# Substitutions in a minibinder against a Rothia LppP/LprE family lipoprotein

The binder covered a stretch of strands on the target, an LppP/LprE family lipoprotein from Rothia, together with neighbouring loops and a helical segment near the N-terminus. Aliphatic and aromatic side chains lined much of this surface, with polar groups around its rim. All structures and binding effects described here were computed rather than measured, and they may be mistaken.

Target sequence, possibly a single domain of the protein: MPENIPTKNPELNTYDPCAEFSWITMDLKNGTGSSPAHLLFFSHGEFIGVAEQKPFGKFVPHRLSPTSVEVRYVYPKADECNACATGQAISVYTFDPQTRQVSRTGELPPVN

Starting binder: QRRMPPNGGFEDMSPEDQRELLRAVRRVYRSLRREVRRAGRAGGEEARIARRLYRAFRRIYRRLRAIVAAQ

In silico complex, binder last:
Amino acid sequence: MPENIPTKNPELNTYDPCAEFSWITMDLKNGTGSSPAHLLFFSHGEFIGVAEQKPFGKFVPHRLSPTSVEVRYVYPKADECNACATGQAISVYTFDPQTRQVSRTGELPPVN
Amino acid sequence: QRRMPPNGGFEDMSPEDQRELLRAVRRVYRSLRREVRRAGRAGGEEARIARRLYRAFRRIYRRLRAIVAAQ
């Protein structure tokens, strides 16, 4: 299987067509920092879905296993600016190769 | 526990939200296409990576477009 090699778009380095489960962070406004983004999921390079229907400002994926990823969402609490956000919510997304579906456990940032 | 529907909830997003994500995917696809065209027939490692990513994003973009069109 080919190794992941850095590109001009480092967010694309998480795409791995040889992996049973991989992802891409898709920035909606081509911004930095808290620009809203979606997390797109793939199995063997085939698109299988989005993590959430709504975009989120900052989140950090971390692979837990060949079929699971932990996502740490960072969000501003009521009196914080986006650059100073201390709120965290941890979700784990798990790909089931038999059903080819992704499920989530854990928390998401609060709405409103 | 939550289970995602086929295509991971993209079909359940509002048309406006679908279009916004599709636009972002198209932007990356077009950027990769330009990179591939600029490289031409060059054989370097960067060119090979760009071609692989371009083909992947072309498929992703076409898939998302097809989902939107089917609604």

The 71-residue binder had a long N-terminal loop followed by two helices. The loop ran along target I48, V50 and Q53. The first helix lay across target M26 and L28, and the second reached from target T7 to F42 and F47. Each variant was built on the running best, initially the starting design, and compared with it.

## L21E

Binder L21, in the first helix, sat among target M26, L28, H38 and L40. With L21E, the binder was predicted to rank far below the running best.

The variant could not be placed reliably on the target. Glutamate pays a high price for leaving water, and these mostly nonpolar neighbours probably offered little in return. The substitution was dropped.

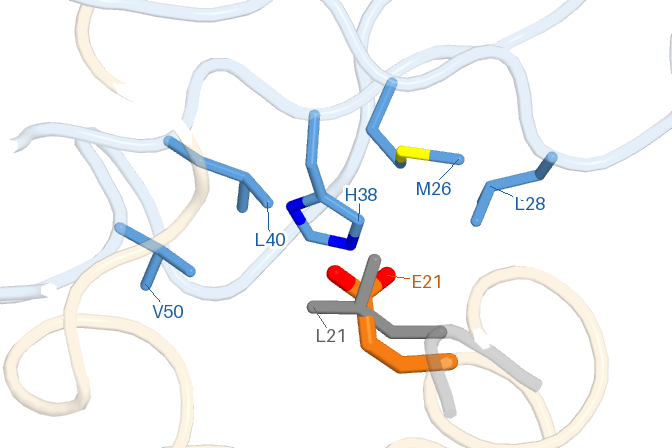
L21E laid onto the earlier design's pose near target M26, L28, H38, L40 and V50, with the old side chain gray, the new one orange and target residues blue. These views use one predicted model apiece and draw its polar contacts as dashes; the text goes by what most predictions agree on, which may be fewer bonds.

## F57E

Binder F57, in the second helix, rested against target L12, I24 and M26. The prediction was that F57E, if tested, should come out far behind the running best.

No dependable complex emerged. The substitution removed a broad ring from a hydrophobic patch and put a charge in its place, and either change could have disrupted the fit. F57 stayed.

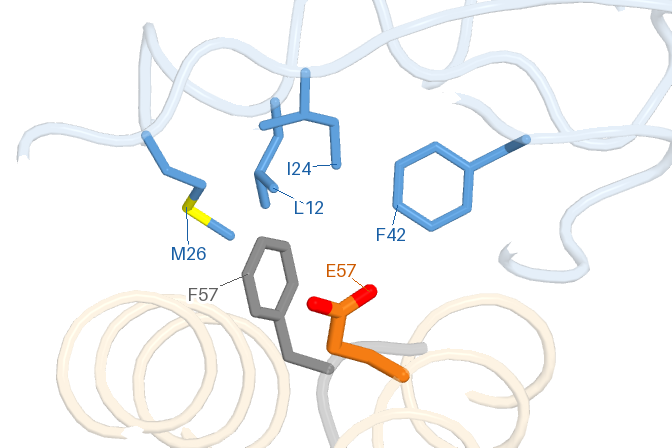
F57E with target L12, I24, M26 and F42.

## R2H and M13Q

Both positions lay in the binder's loop, R2 near the like charge of target R104 and M13 against target H38 and Q53. By the model's reckoning, the R2H and M13Q variant was a far weaker binder than the running best.

Its position on the target was uncertain. Glutamine is nearly as long as methionine but much more polar, which may have spoiled the contact with H38, although the pairing left the cause open. Neither substitution was kept.

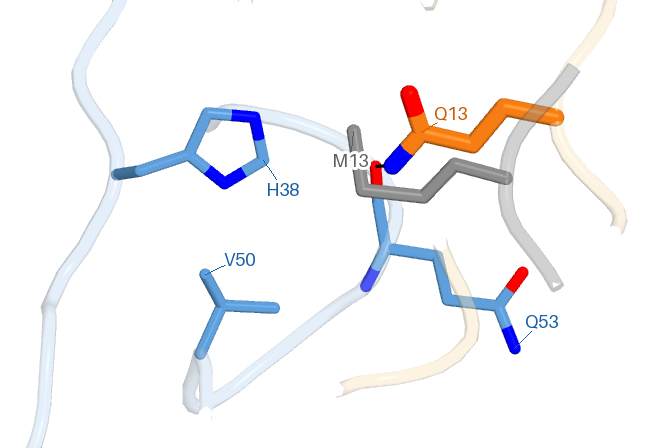
M13Q with target H38, V50 and Q53.

## R3T and G8L

In the binder's loop, R3 hydrogen-bonded to target Q101, and G8 paired its backbone with those of target I48 and V50. After R3T and G8L, the binder was expected to bind more loosely.

Binder T3 found no lasting partner, and L8 kept the backbone bond to V50 only. Binder M4 also came away from target F41, A51 and V102. The loop may have missed the arginine's reach or the glycine's freedom to bend. Both were restored.

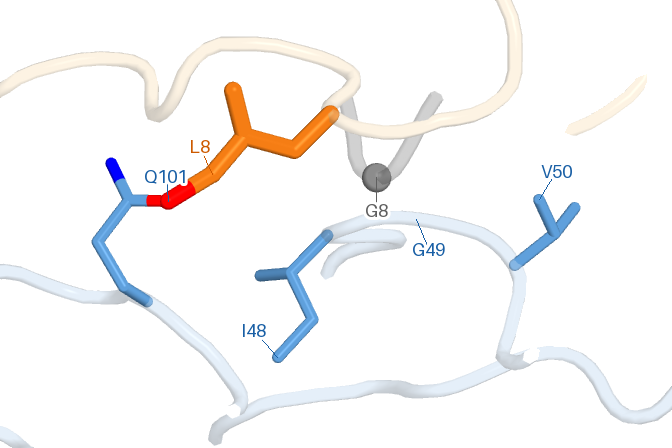
G8L with target I48, G49, V50 and Q101.

## M13A

This variant changed only binder M13, the loop residue that lay against target H38 and Q53. According to the structural model, M13A greatly decreased binding to the target.

Alanine still met Q53 but no longer reached H38. Binder G8 lost its bond to target V50, and binder L21 and L64 left target L28 and F47, respectively. New contacts, including backbone bonds from binder R2 to target R104 and binder G9 to target Q53, evidently did not compensate. Methionine's long side chain probably helped seat the loop, and it was retained.

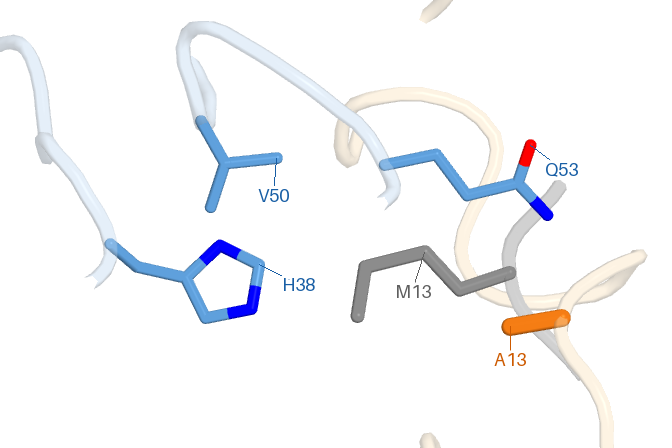
M13A with target H38, V50 and Q53.

## M13R

Arginine was next put in place of binder M13, the neighbour of target H38 and Q53. With M13R, the complex was predicted to form far less readily.

The binder adopted another pose, in which R13 had no consistent contact with the target. Length alone therefore seemed insufficient, and the site probably suited an uncharged, nonpolar chain. M13R was discarded.

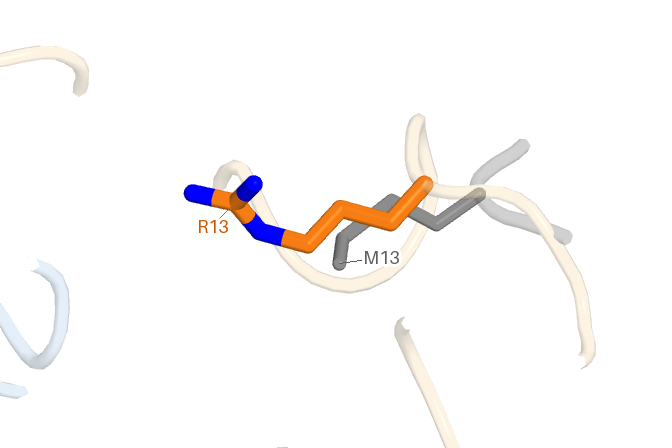
M13R with the old binder laid onto the new pose, where no target residue is close enough to be drawn.

## M13L and R52A

Binder M13 touched target H38 and Q53, while R52, in the second helix, had no regular partner on the target. With M13L and R52A, the binder was predicted to rank below the running best.

Binder L13 met Q53 but missed H38, and A52 lay against target P17. Binder F10 gained contact with target F47 and V50, but binder L21 and V25 both left target M26. Leucine preserves methionine's nonpolar character, yet its shorter, branched chain may have fitted less well. The share due to R52A was unknown, and neither was adopted.

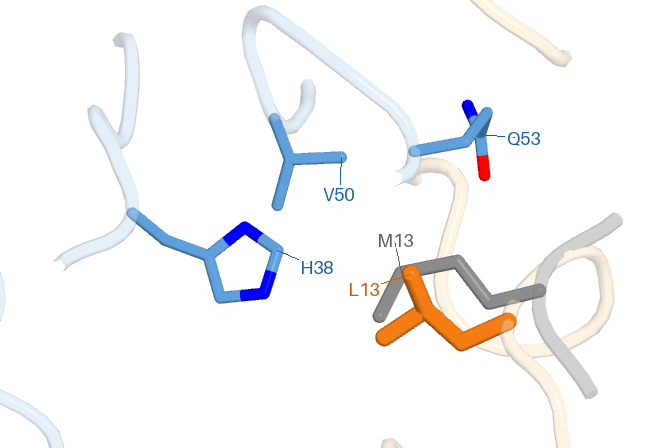
M13L with target H38, V50 and Q53.

## D12L

Binder D12, in the loop, only grazed target Q53. The model suggested that D12L, if tested, should come out ahead of the running best.

The leucine settled against Q53. Binder F10 and I67 both gained contact with target F47, while binder V28 lost target M26. Removing a charge at the edge of the interface may have let the loop lie closer to the target. The D12L variant became the running best.

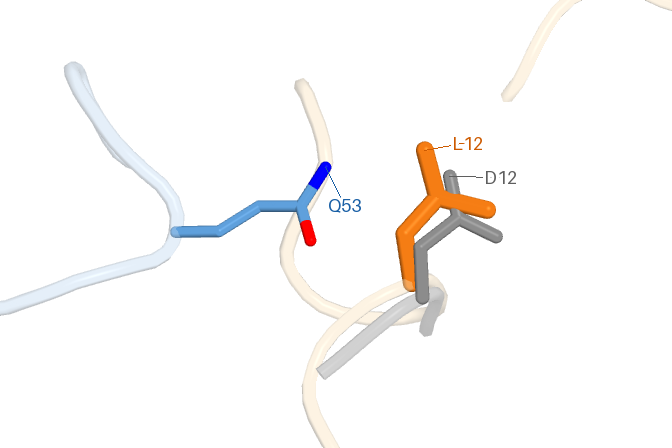
D12L with target Q53.

## L21K and L32I

In the binder's first helix, L21 contacted target M26, L28, H38 and L40, and L32 touched target P6. By the model's reckoning, the L21K and L32I variant bound far more weakly than the running best.

The binder shifted to a different pose, with K21 against target L12 and I32 against target F47. Taken with L21E, this suggested that the site around binder position 21 tolerated neither sign of charge, although L32I could have contributed. Both were dropped.

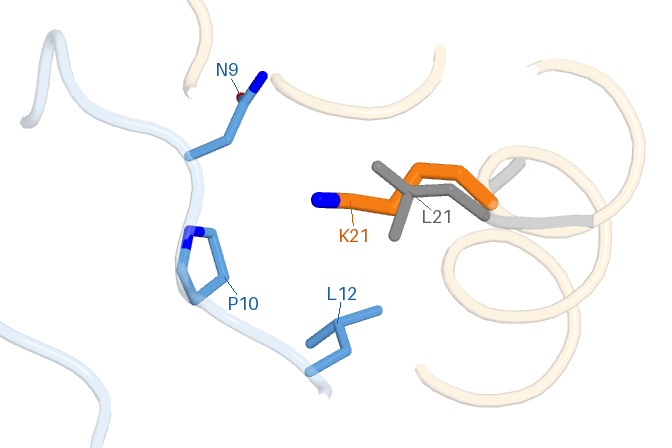
L21K with the old binder laid onto the new pose, beside target N9, P10 and L12.

## R27I and A56G

Binder R27, in the first helix, hydrogen-bonded to the backbone of target L28 and leaned on target N30. Binder A56, in the second, touched target Y15. After R27I and A56G, the binder was expected to bind about as before.

I27 kept the N30 contact without the hydrogen bond, and G56 only brushed Y15. Binder F10 and I67 left target F47, while binder Q1, R2 and V28 picked up target T105, R104 and M26, respectively. Gains and losses may have balanced, and the running best was unchanged.

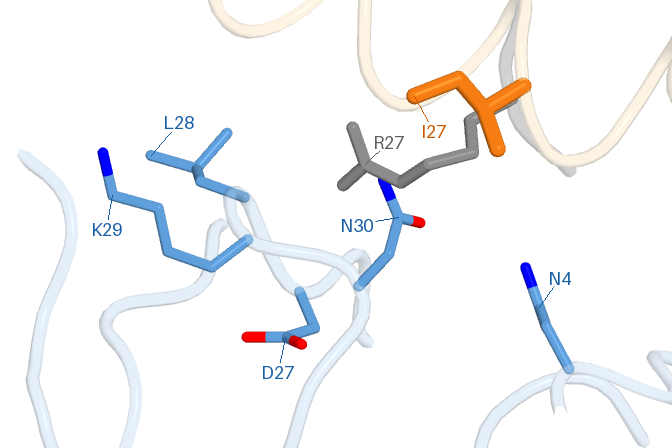
R27I with target N4, D27, L28, K29 and N30.

## G9A and S31G

Binder G9, in the loop, skimmed target V50 and Q53. Binder S31, in the first helix, hydrogen-bonded to the backbone of target N4 and touched target P6. According to the structural model, G9A and S31G left binding essentially unaffected.

A9 formed a backbone bond with V50 and lay against target E52 and Q53. G31 lost the hydrogen bond and made only faint contact with P6, and binder F10 left target F47. A closer fit in the loop may have offset a looser one along the helix. The pair was not carried forward.

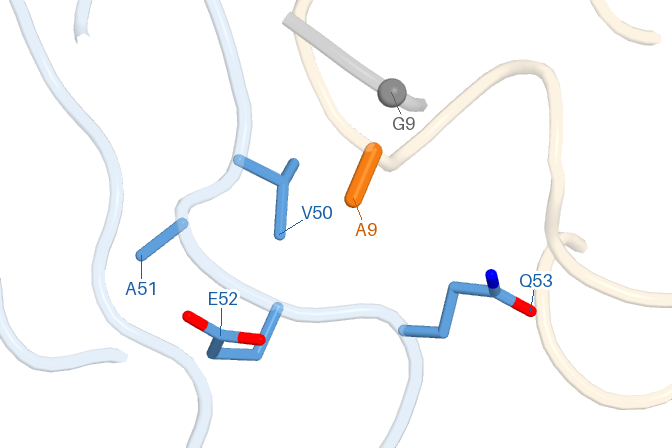
G9A with target V50, A51, E52 and Q53.

## V28A

Binder V28, in the first helix, lay against target P6 in the running best. With V28A, the complex was predicted to form less readily.

The alanine contacted target M26 instead. Binder L32 also lost P6, and binder R59 lost a hydrogen bond to the backbone of target G45. Despite new contacts, such as binder E35 with target K8, the smaller side chain probably left the space between helix and target underfilled. V28 was kept.

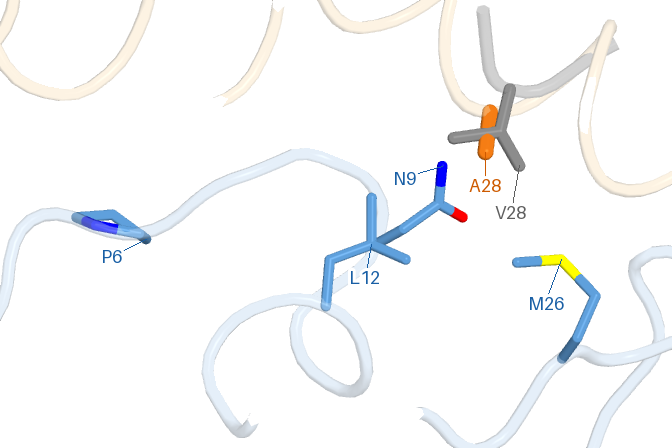
V28A with target P6, N9, L12 and M26.

## A24L

Binder A24, also in the first helix, sat against target L28. With A24L, the binder was predicted to rank far below the running best.

The model found no reliable arrangement for the complex. An alanine in contact with the target implies a close approach, so leucine probably needed more room than the site had, even though its chemistry matched. A24 stayed.

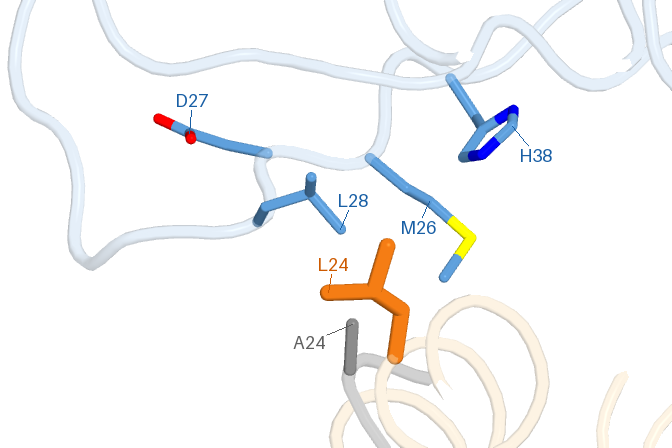
A24L with target M26, D27, L28 and H38.

## R2H and F10L

In the binder's loop, R2 now had no persistent target contact, and F10 rested on target F47 and V50. The prediction was that R2H with F10L, if tested, should come out ahead of the running best.

H2 likewise had no partner, and L10 retained only F47. Binder V28 regained target M26, I49 met target P17, and R52 hydrogen-bonded to the backbone of target H44. However, binder L21 lost target M26 and L40, and V25 lost target M26. The smaller leucine may have let the helices reseat, but the contacts gave no clear explanation and neither substitution could be credited alone.

This variant became the running best. Its tolerance of R2H also made M13Q the likelier cause of the earlier pair's predicted loss.

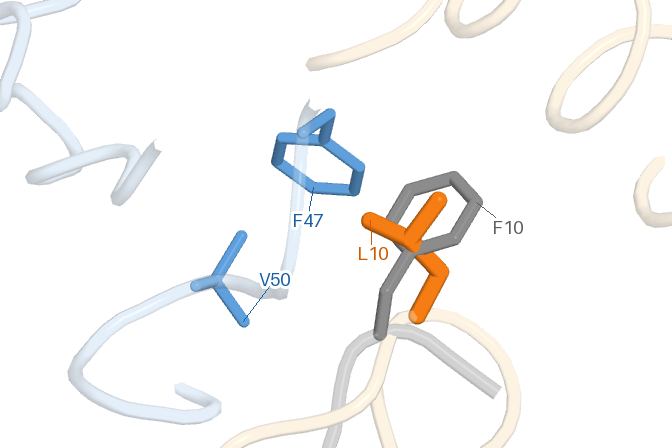
F10L with target F47 and V50.

## L12N

Binder L12, introduced earlier in the loop, lay against target Q53. By the model's reckoning, the L12N variant was about as good a binder as the running best.

Asparagine kept the Q53 contact, and binder Q1 gained a hydrogen bond to target S103. Because asparagine resembles aspartate in size but is neutral, the predicted benefit of D12L probably owed more to losing the charge than to adding a hydrophobic group. L12 was retained.

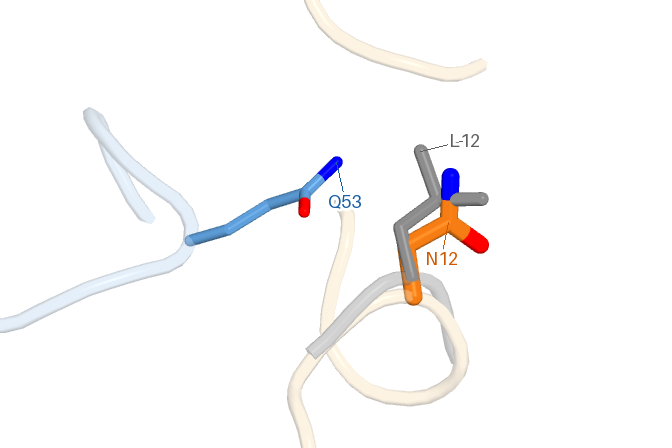
L12N with target Q53.

## I49V

Binder I49, in the second helix, touched target P17. After I49V, the binder was expected to bind much as before.

Valine kept P17 and also met target Y15. Both residues are nonpolar and β-branched, and the extra carbon of isoleucine apparently mattered little here. I49V was not carried forward.

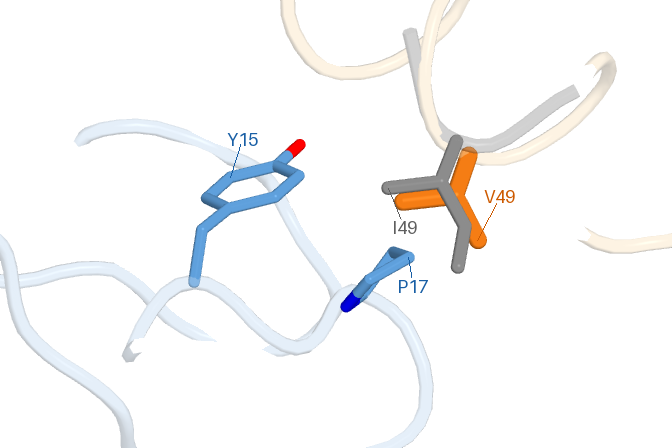
I49V with target Y15 and P17.

## The resulting design and what the target favored

The best design overall carried R2H, F10L and D12L, all in the binder's loop. It was predicted to bind far better than the starting design, and its interface was modelled with confidence.

Final binder: QHRMPPNGGLELMSPEDQRELLRAVRRVYRSLRREVRRAGRAGGEEARIARRLYRAFRRIYRRLRAIVAAQ

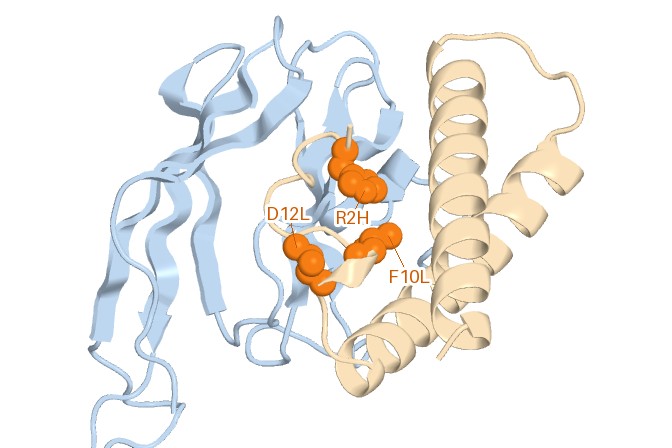
The whole final complex, with the target pale blue, the binder pale orange and the side chains that differ from the start shown as orange spheres.

The predictions favored a nonpolar core with closely matched side-chain sizes. Binder F57 covered target I24 and M26, binder L21 met target H38, and charged replacements at either position fared very badly. The first helix appeared to need a small residue at position 24, facing target L28, and more bulk than alanine at position 28, facing target L12 and M26. Binder L53 against target L12 and Y15, and I60 against target F42 and F47, extended this core but were never varied.

In the binder's loop, the predictions favored methionine at position 13, against target H38 and Q53, over every alternative tried. Position 12 did best with a neutral residue, leucine or asparagine, beside target Q53. Leucine at position 10 against target F47 and the backbone bond from G8 to target V50 were worth keeping, although both positions were changed only in pairs. Binder position 49 accepted valine, and positions 9, 27, 31 and 56 tolerated the paired substitutions tried. On these predictions, the changes to avoid were charge at binder positions 21 and 57, aspartate at 12, added bulk at 24, lost bulk at 28 and replacement of M13.